Researcher: The target is a DUF1801 domain-containing protein from Actinomycetota: MNQHLPPDVQTYLDGIAAAHRPMWDRVEGLVRVLHPDAELRITYGMPTFVVGEHRLAVGVWKHGLSLYGLDESNDAGFIARHPELSTGRGTVKLPTKRAVDFSDEELAATLKAVLSA

The starting antibody Fv, with heavy (HC) and light (LC) chains each numbered sequentially, is: VH: DVQLQESGPSLVKPSQTLSLTCSVTGDSIAGQFNSWIRKFPGNRLEYMGYVTDTGNEFYNPSLKSRISITRDTSKNQYYLDLNSVTTEDTATYYCANLFSHYWGQGTLVTVSA VL: DIVLTQSPATLSVTPGNSVSLSCRASQSVSQELHWYQQKSHESPRLLIKYESTRQSGIPSRFSGSGSGTDFTLSINSVETEDFGMYFCQQNDNFPLTFGGGTKLEIK

A model of the two together, with the target as the first chain:
Amino acid sequence: MNQHLPPDVQTYLDGIAAAHRPMWDRVEGLVRVLHPDAELRITYGMPTFVVGEHRLAVGVWKHGLSLYGLDESNDAGFIARHPELSTGRGTVKLPTKRAVDFSDEELAATLKAVLSA
Amino acid sequence: DVQLQESGPSLVKPSQTLSLTCSVTGDSIAGQFNSWIRKFPGNRLEYMGYVTDTGNEFYNPSLKSRISITRDTSKNQYYLDLNSVTTEDTATYYCANLFSHYWGQGTLVTVSA
Amino acid sequence: DIVLTQSPATLSVTPGNSVSLSCRASQSVSQELHWYQQKSHESPRLLIKYESTRQSGIPSRFSGSGSGTDFTLSINSVETEDFGMYFCQQNDNFPLTFGGGTKLEIK
Repeated sequence: MNQHLPPDVQTYLDGIAAAHRPMWDRVEGLVRVLHPDAELRITYGMPTFVVGEHRLAVGVWKHGLSLYGLDESNDAGFIARHPELSTGRGTVKLPTKRAVDFSDEELAATLKAVLSA
Repeated sequence: DVQLQESGPSLVKPSQTLSLTCSVTGDSIAGQFNSWIRKFPGNRLEYMGYVTDTGNEFYNPSLKSRISITRDTSKNQYYLDLNSVTTEDTATYYCANLFSHYWGQGTLVTVSA
Repeated sequence: DIVLTQSPATLSVTPGNSVSLSCRASQSVSQELHWYQQKSHESPRLLIKYESTRQSGIPSRFSGSGSGTDFTLSINSVETEDFGMYFCQQNDNFPLTFGGGTKLEIK
């Protein structure tokens, strides 16, 4: 995928710690398969995928990714299967050390549900 | 239901530090962006800053050297410290949850000698 | 900083009539423009997020429109509970900023 990212998004991505960059790239890649035309912009200081009226913000912190904007009623069951990863309303952590615990199929199902009408 | 409540002094002297507490019920602050906003006399709103659920800090450049937002997840509280206040810092201070857009009731702080 | 200019500063209206409130950004904020209502002695209340998406529980008489730099909040058939302050707010670029507000008052 050739990417012509906004400068502020590129600056954020360039600052992602090497340990966490593969997980971020994994999530972006899955979103791009589902929605090739998804917009990526900075909101609240972090990359945000925008598909129509749907938003999914994905930030990186010292232990992995933090996802914002999950609909608990429409997350393809992700929170029900991983209740310990839900840290507040609409917020789910994806620790880098847990990357092998999620198949691409499971992650894609959740991303599809969050970014679809 | 989510409720945010500001607490702290209503009067602070110039050059002191203004310290406020936001107490939250109905949701965990650990999963939220913990923010402070103030409204000056005359209805001008200023976004002071926020700390993300993961500890990243974003402060308005006009306040950068004076502001600190900290939190204690065990008490479900977060805090504003604003150093070296002047009378221009007189305002109603709000804590707010940016994701769910819940706001506290606001607390008026007057900075006066 | 992105400046949001709201006009008019005060809007007097008879209940039942419709009004439009303007918010103009000093540079494009894309769709990252939100509208809040604040009544006397109350907390701000989100009405419209992302330019045109009505927050859950907000009456259908409120709607948002616009593009990039010019945004409008419309209130069809104003009701007495609608009087108060209205603010636009952007989160496209840090620092997050608010407009100066429009006071909606009874004519």

Modeller: All structures and mutation effects here are computed predictions, not measurements.

Researcher: Is the HC D53->E variant, in CDR-H2, a better binder than the starting design?

Modeller: No, it is predicted to be poorer. Glutamate keeps the charge and adds one methylene. Neither design settles into a reliable position on the target, so contacts cannot explain the difference. The starting design remains the parent.

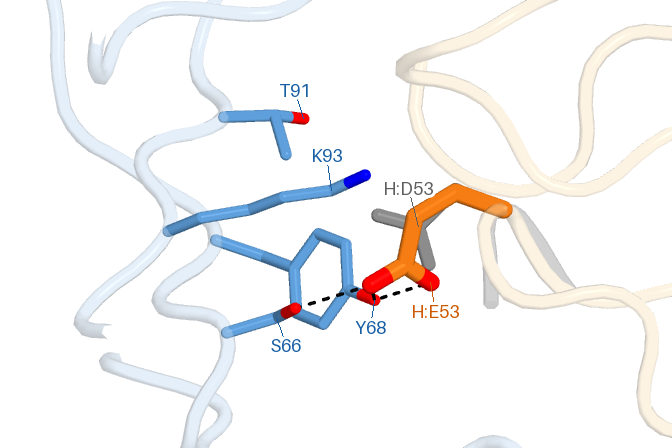
HC D53->E near target S66, Y68, T91 and K93, with the old side chain gray, the new one orange and the target's residues blue. Here and below, any dashes link polar atoms that lie close in one sampled model; some don't hold up in repeat predictions, and the text doesn't count them.

Researcher: Would HC D27->P and F33->W in CDR-H1, together with T54->F in CDR-H2, bind weaker or stronger?

Modeller: Weaker, by prediction. The variant stiffens one loop and adds aromatic bulk to both, but its placement stays uncertain. No single mutation can be blamed, and all three are dropped.

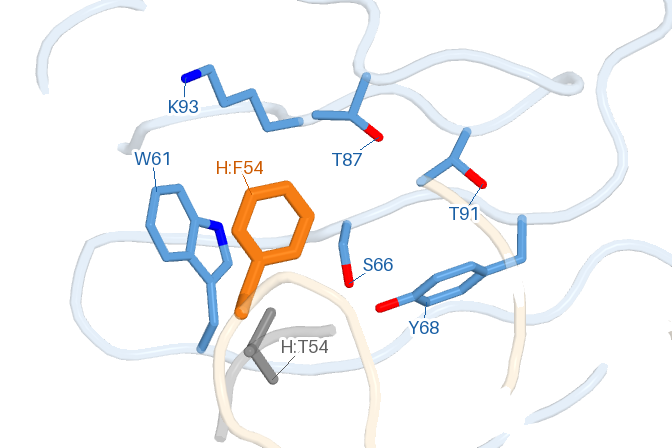
HC T54->F with target W61, S66, Y68, T87, T91 and K93.

Researcher: Does HC Y50->L, in CDR-H2, give the target a stronger partner?

Modeller: No, a weaker one is expected. Leucine gives up the aromatic ring and its hydroxyl, though without a dependable docked structure I cannot tie that to a contact. The tyrosine stays.

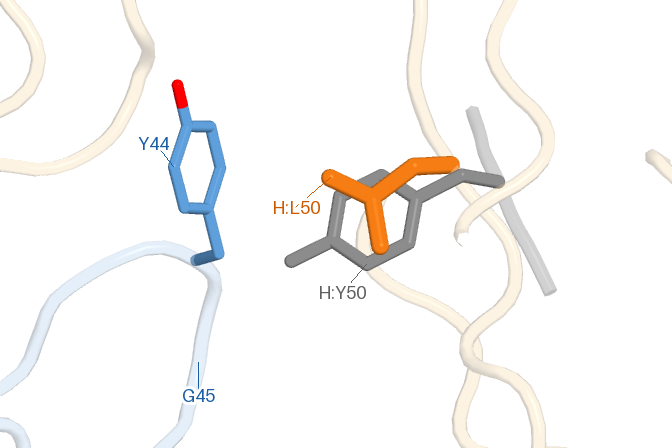
HC Y50->L beside target Y44 and G45.

Researcher: What does LC N91->D, in CDR-L3, do to affinity?

Modeller: It raises the predicted affinity, and the antibody now docks in a well-defined way. LC D91 hydrogen-bonds to target Y44, a loop residue, and rests against it. Aspartate is nearly the same shape as asparagine, but its charged carboxylate is a stronger hydrogen-bond acceptor, which may help anchor that tyrosine. This variant becomes the parent.

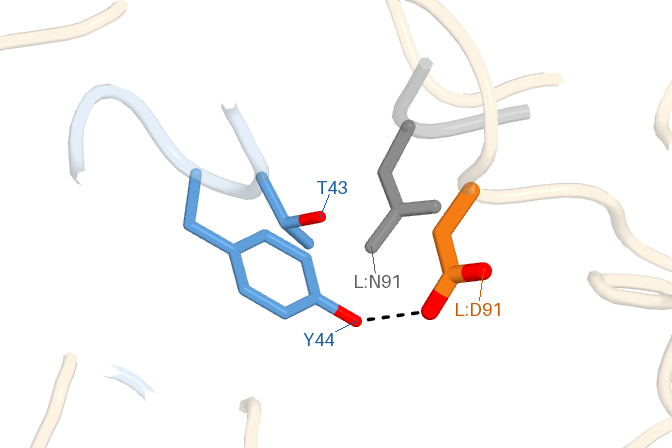
LC N91->D with target T43 and Y44.

Researcher: Pick the word for the binding of HC G31->S, in CDR-H1: stronger or weaker?

Modeller: Weaker, as modelled. In the parent, the backbone of HC G31 hydrogen-bonds to the backbone of target T87 and also to target T91. With serine, the docking becomes uncertain again. Glycine probably allows a close approach or a backbone shape that a side chain disturbs, so it is kept.

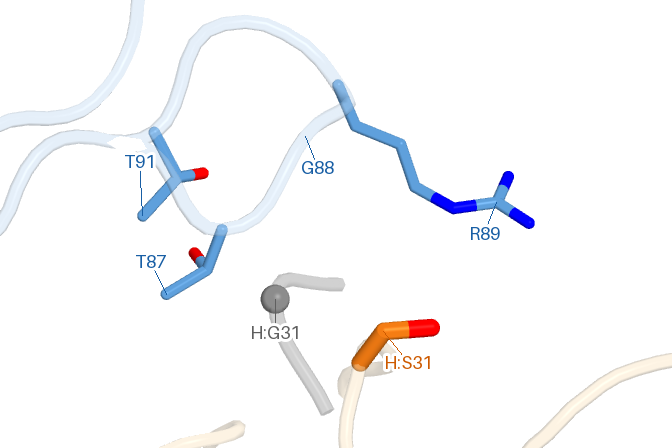
HC G31->S alongside target T87, G88, R89 and T91.

Researcher: What is the expected binding outcome of HC D53->W relative to the parent?

Modeller: Likely much impaired. HC D53 hydrogen-bonds to target S66 and Y68, lies against Y68 and forms a salt bridge with target K93. With tryptophan, no reliable complex emerges. Since the longer glutamate also fared worse, I suspect there is little room here. The parent is unchanged.

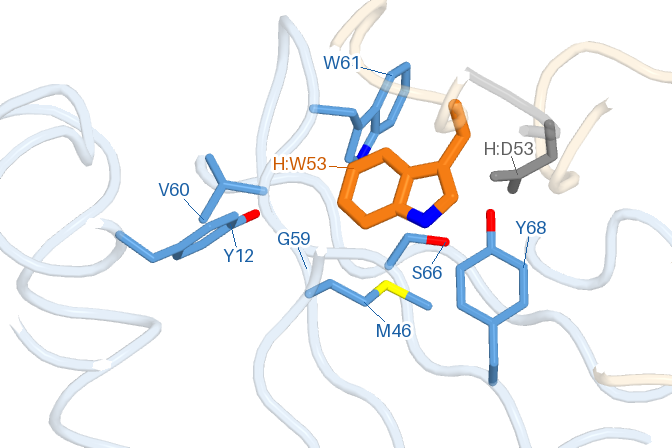
HC D53->W among target Y12, M46, G59, V60, W61, S66 and Y68.

Researcher: Is a variant with HC F33->I in CDR-H1, plus L98->V and F99->W in CDR-H3, a better binder?

Modeller: Yes, it is predicted to be better. HC F99 touched target Y44 and Y68, and tryptophan extends that to R55, A57 and G69. HC I33 keeps the phenylalanine's contact with target Y44 but gives up M46 and Y68, while HC V98 meets Y44 as leucine did.

Elsewhere, HC D27 reaches target G88 and HC T54 reaches target G59 and V60, while HC D53 loses its bond to target S66 and its packing against Y68. Two smaller side chains may make room for the broad indole to lie across the target's strands, but the credit cannot be divided. All three carry forward.

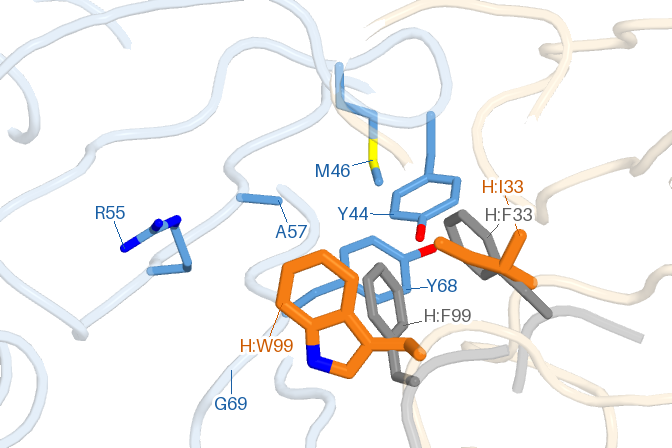
HC F99->W and F33->I with target Y44, M46, R55, A57, Y68 and G69.

Researcher: Would LC D92->Y, in CDR-L3, bind weaker or stronger than that parent?

Modeller: Stronger, the prediction says. LC D92 formed a salt bridge with target R41, and tyrosine packs against that arginine instead, while LC D91 loses its packing against target Y44. An aromatic ring can suit arginine's flat, charged end, and an exposed salt bridge often contributes little, which may explain why the trade pays. This is the new parent.

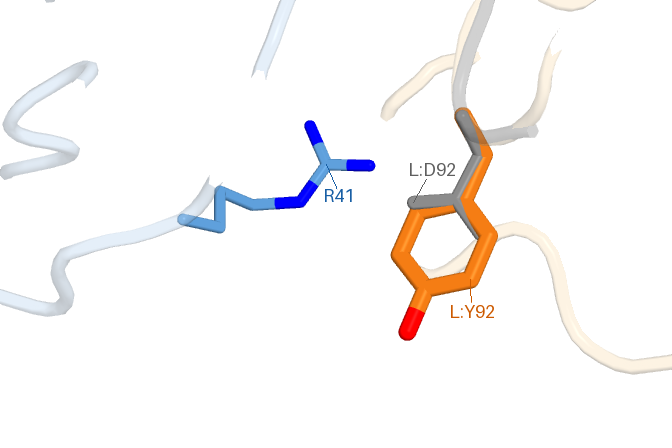
LC D92->Y next to target R41.

Researcher: Does HC N56->A, in CDR-H2, give the target a stronger partner?

Modeller: No, a weaker one is predicted. HC N56 only grazes target Y44 and G45, and alanine makes no lasting contact. HC I33 loses a contact with target Y68 that it makes in this parent, and HC Y50 loses a hydrogen bond to the target Y44 backbone, although LC D91 regains its packing. The asparagine may help shape its loop, but these shifts do not settle the cause. It stays.

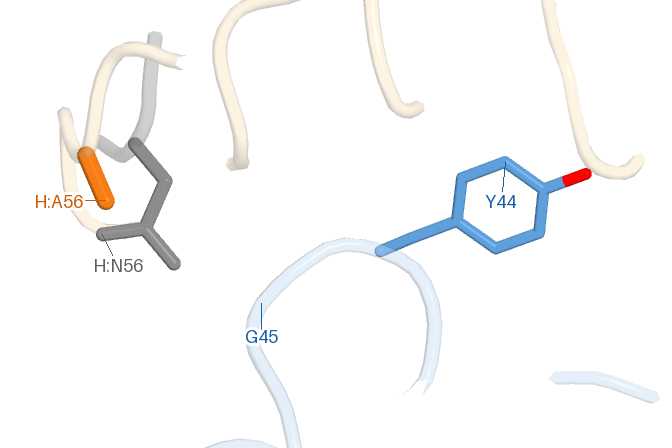
HC N56->A near target Y44 and G45.

Researcher: What does HC Y50->R do to affinity?

Modeller: It lowers the predicted affinity sharply. HC Y50 lies against target Y44 and hydrogen-bonds to the backbone of Y44 and G45. With arginine, the docking is no longer trustworthy. Leucine also did worse, so the site seems to favor a flat ring with a polar tip over an aliphatic or charged side chain. Tyrosine is retained.

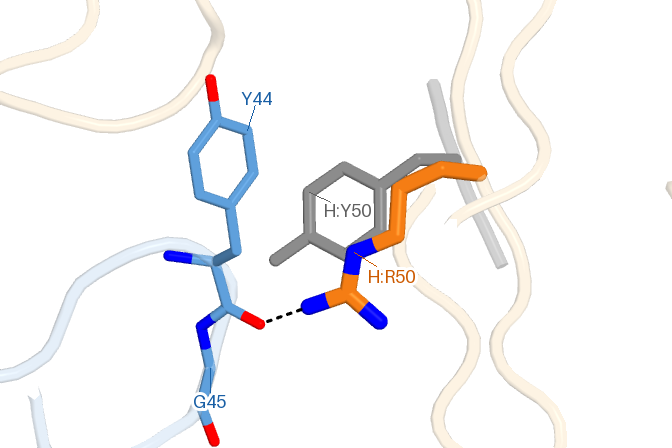
HC Y50->R beside target Y44 and G45.

Researcher: Stronger or weaker for HC G31->P?

Modeller: Much weaker, as computed. Proline touches target T87 and T91, and its backbone bonds to target Y68, but the glycine's hydrogen bonds to T87 and T91 are gone. HC D27 also comes away from target G88 and R89, and HC I33 from Y68, while LC D91 regains packing against target Y44. Proline has no backbone NH and restricts the loop's shape. Together with serine, this suggests the position is best left without a side chain, and glycine stays.

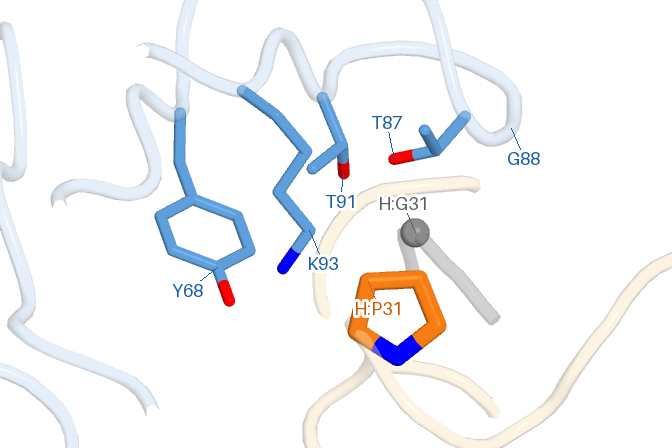
HC G31->P with target Y68, T87, G88, T91 and K93.

Researcher: What binding outcome is expected for LC N93->Q, in CDR-L3?

Modeller: Likely comparable to the parent. Neither amide stays in touch with the target, so the extra length probably matters little. LC D91 regains packing against target Y44 and HC Y50 loses its bond to that residue's backbone, with no net effect. The mutation is not kept.

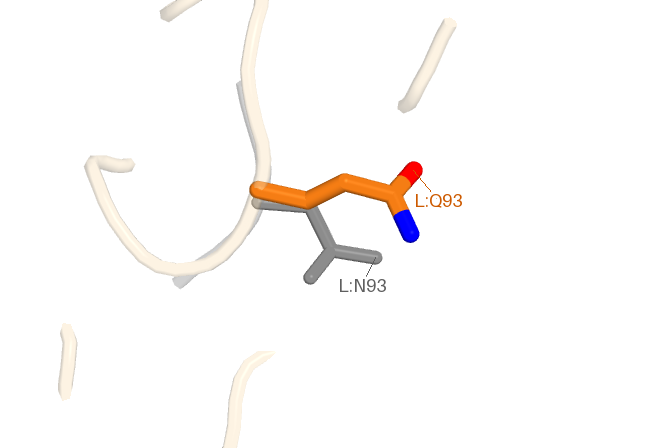
LC N93->Q, with no target residue close enough to be drawn.

Researcher: Is the HC D53->P variant a better binder than the parent?

Modeller: Yes, the prediction favors it. The aspartate's hydrogen bond to target Y68 and salt bridge with K93 give way to proline packing against Y68. HC V2, in the framework, now meets target R89, HC F58 meets Y44 and HC W99 meets M46. In exchange, HC D27 leaves target G88, HC G31 loses its bond to T91, and HC Q32 loses its bond to the R89 backbone.

Glutamate and tryptophan both did worse here, so compactness may matter more than charge, and proline may also steady CDR-H2. This variant becomes the parent.

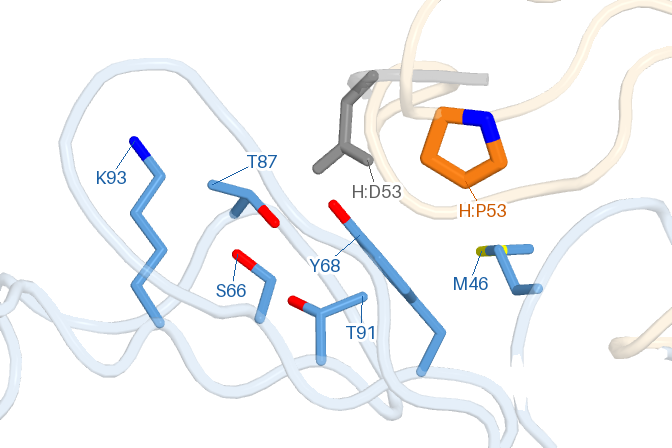
HC D53->P among target M46, S66, Y68, T87, T91 and K93.

Researcher: Would HC T54->S and W99->F, with LC L96->V in CDR-L3, bind weaker or stronger?

Modeller: Far weaker, by prediction. HC T54 rested on target G59, whereas serine only brushes V60. HC F99 keeps target M46, A57 and Y68 but falls short of G69, and LC V96 still touches target Y44. HC V2 and F58 lose their contacts with target R89 and Y44, respectively. Every mutation shrinks a side chain, which plausibly loosens the fit, but none can be singled out. All are discarded.

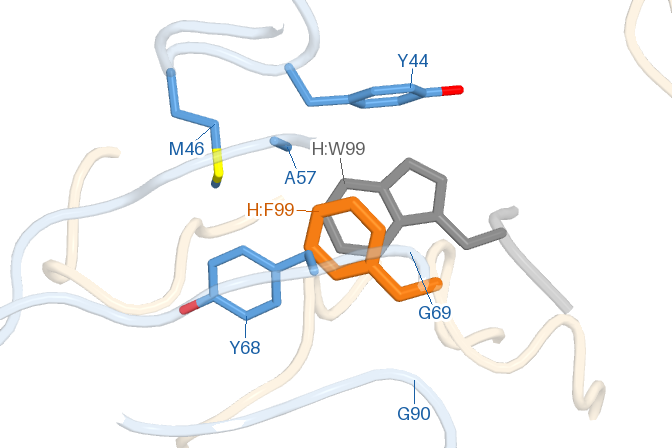
HC W99->F with target Y44, M46, A57, Y68, G69 and G90.

Researcher: Does LC F94->M, in CDR-L3, give the target a stronger partner?

Modeller: No, a weaker one is expected. LC F94 has no persistent target contact, and methionine does reach target Y44. However, HC F58 loses Y44 and HC W99 loses target G69. The phenylalanine may support neighbouring binder residues, so a new contact need not be a net gain. The parent stands.

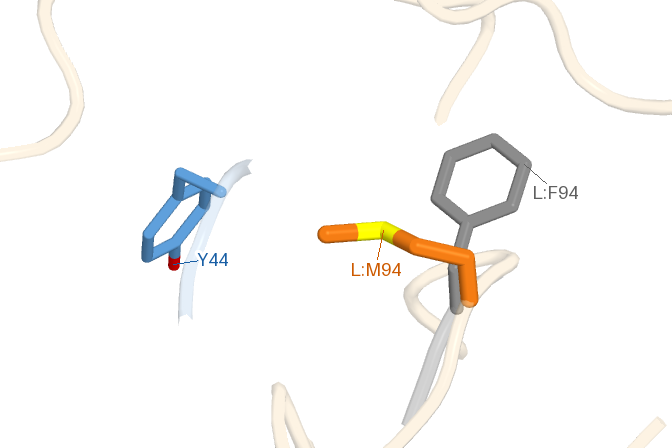
LC F94->M near target Y44.

Researcher: Which design is best overall?

Modeller: The one with HC F33->I, D53->P, L98->V and F99->W, plus LC N91->D and D92->Y. It has a confidently modelled interface and is predicted to bind far better than the start: VH: DVQLQESGPSLVKPSQTLSLTCSVTGDSIAGQINSWIRKFPGNRLEYMGYVTPTGNEFYNPSLKSRISITRDTSKNQYYLDLNSVTTEDTATYYCANVWSHYWGQGTLVTVSA VL: DIVLTQSPATLSVTPGNSVSLSCRASQSVSQELHWYQQKSHESPRLLIKYESTRQSGIPSRFSGSGSGTDFTLSINSVETEDFGMYFCQQDYNFPLTFGGGTKLEIK

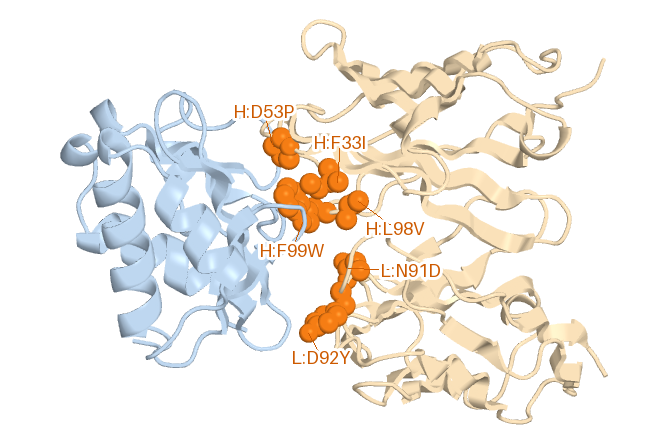
The whole final complex, with the target pale blue, the binder pale orange and side chains that differ from the start as orange spheres.

Researcher: What does this target want from a binder?

Modeller: The predictions favor surrounding target Y44 with aromatic and aliphatic side chains, namely HC I33, Y50, F58 and V98 and LC L96, with LC D91 supplying a hydrogen bond. They favor a broad aromatic at HC 99 across target M46, A57, Y68 and G69, and compact residues nearby, with HC P53 on Y68 and HC T54 on G59.

Around that core, LC E32 forms salt bridges with target R41 and R55, LC Y50 lies against R55, and LC Q31 and T53 hydrogen-bond to the target G52 backbone and E53, respectively. HC V2, D27 and S28 hold the target loop from T87 to R89. Tyrosine is preferred to aspartate at LC 92, although its contact with target R41 is not evident in the final model.

The predictions argue against serine or proline at HC 31, larger residues at HC 53, leucine or arginine at HC 50, and shrinking several interface side chains at once. They also favor keeping HC N56 and LC F94, even though these make little direct contact.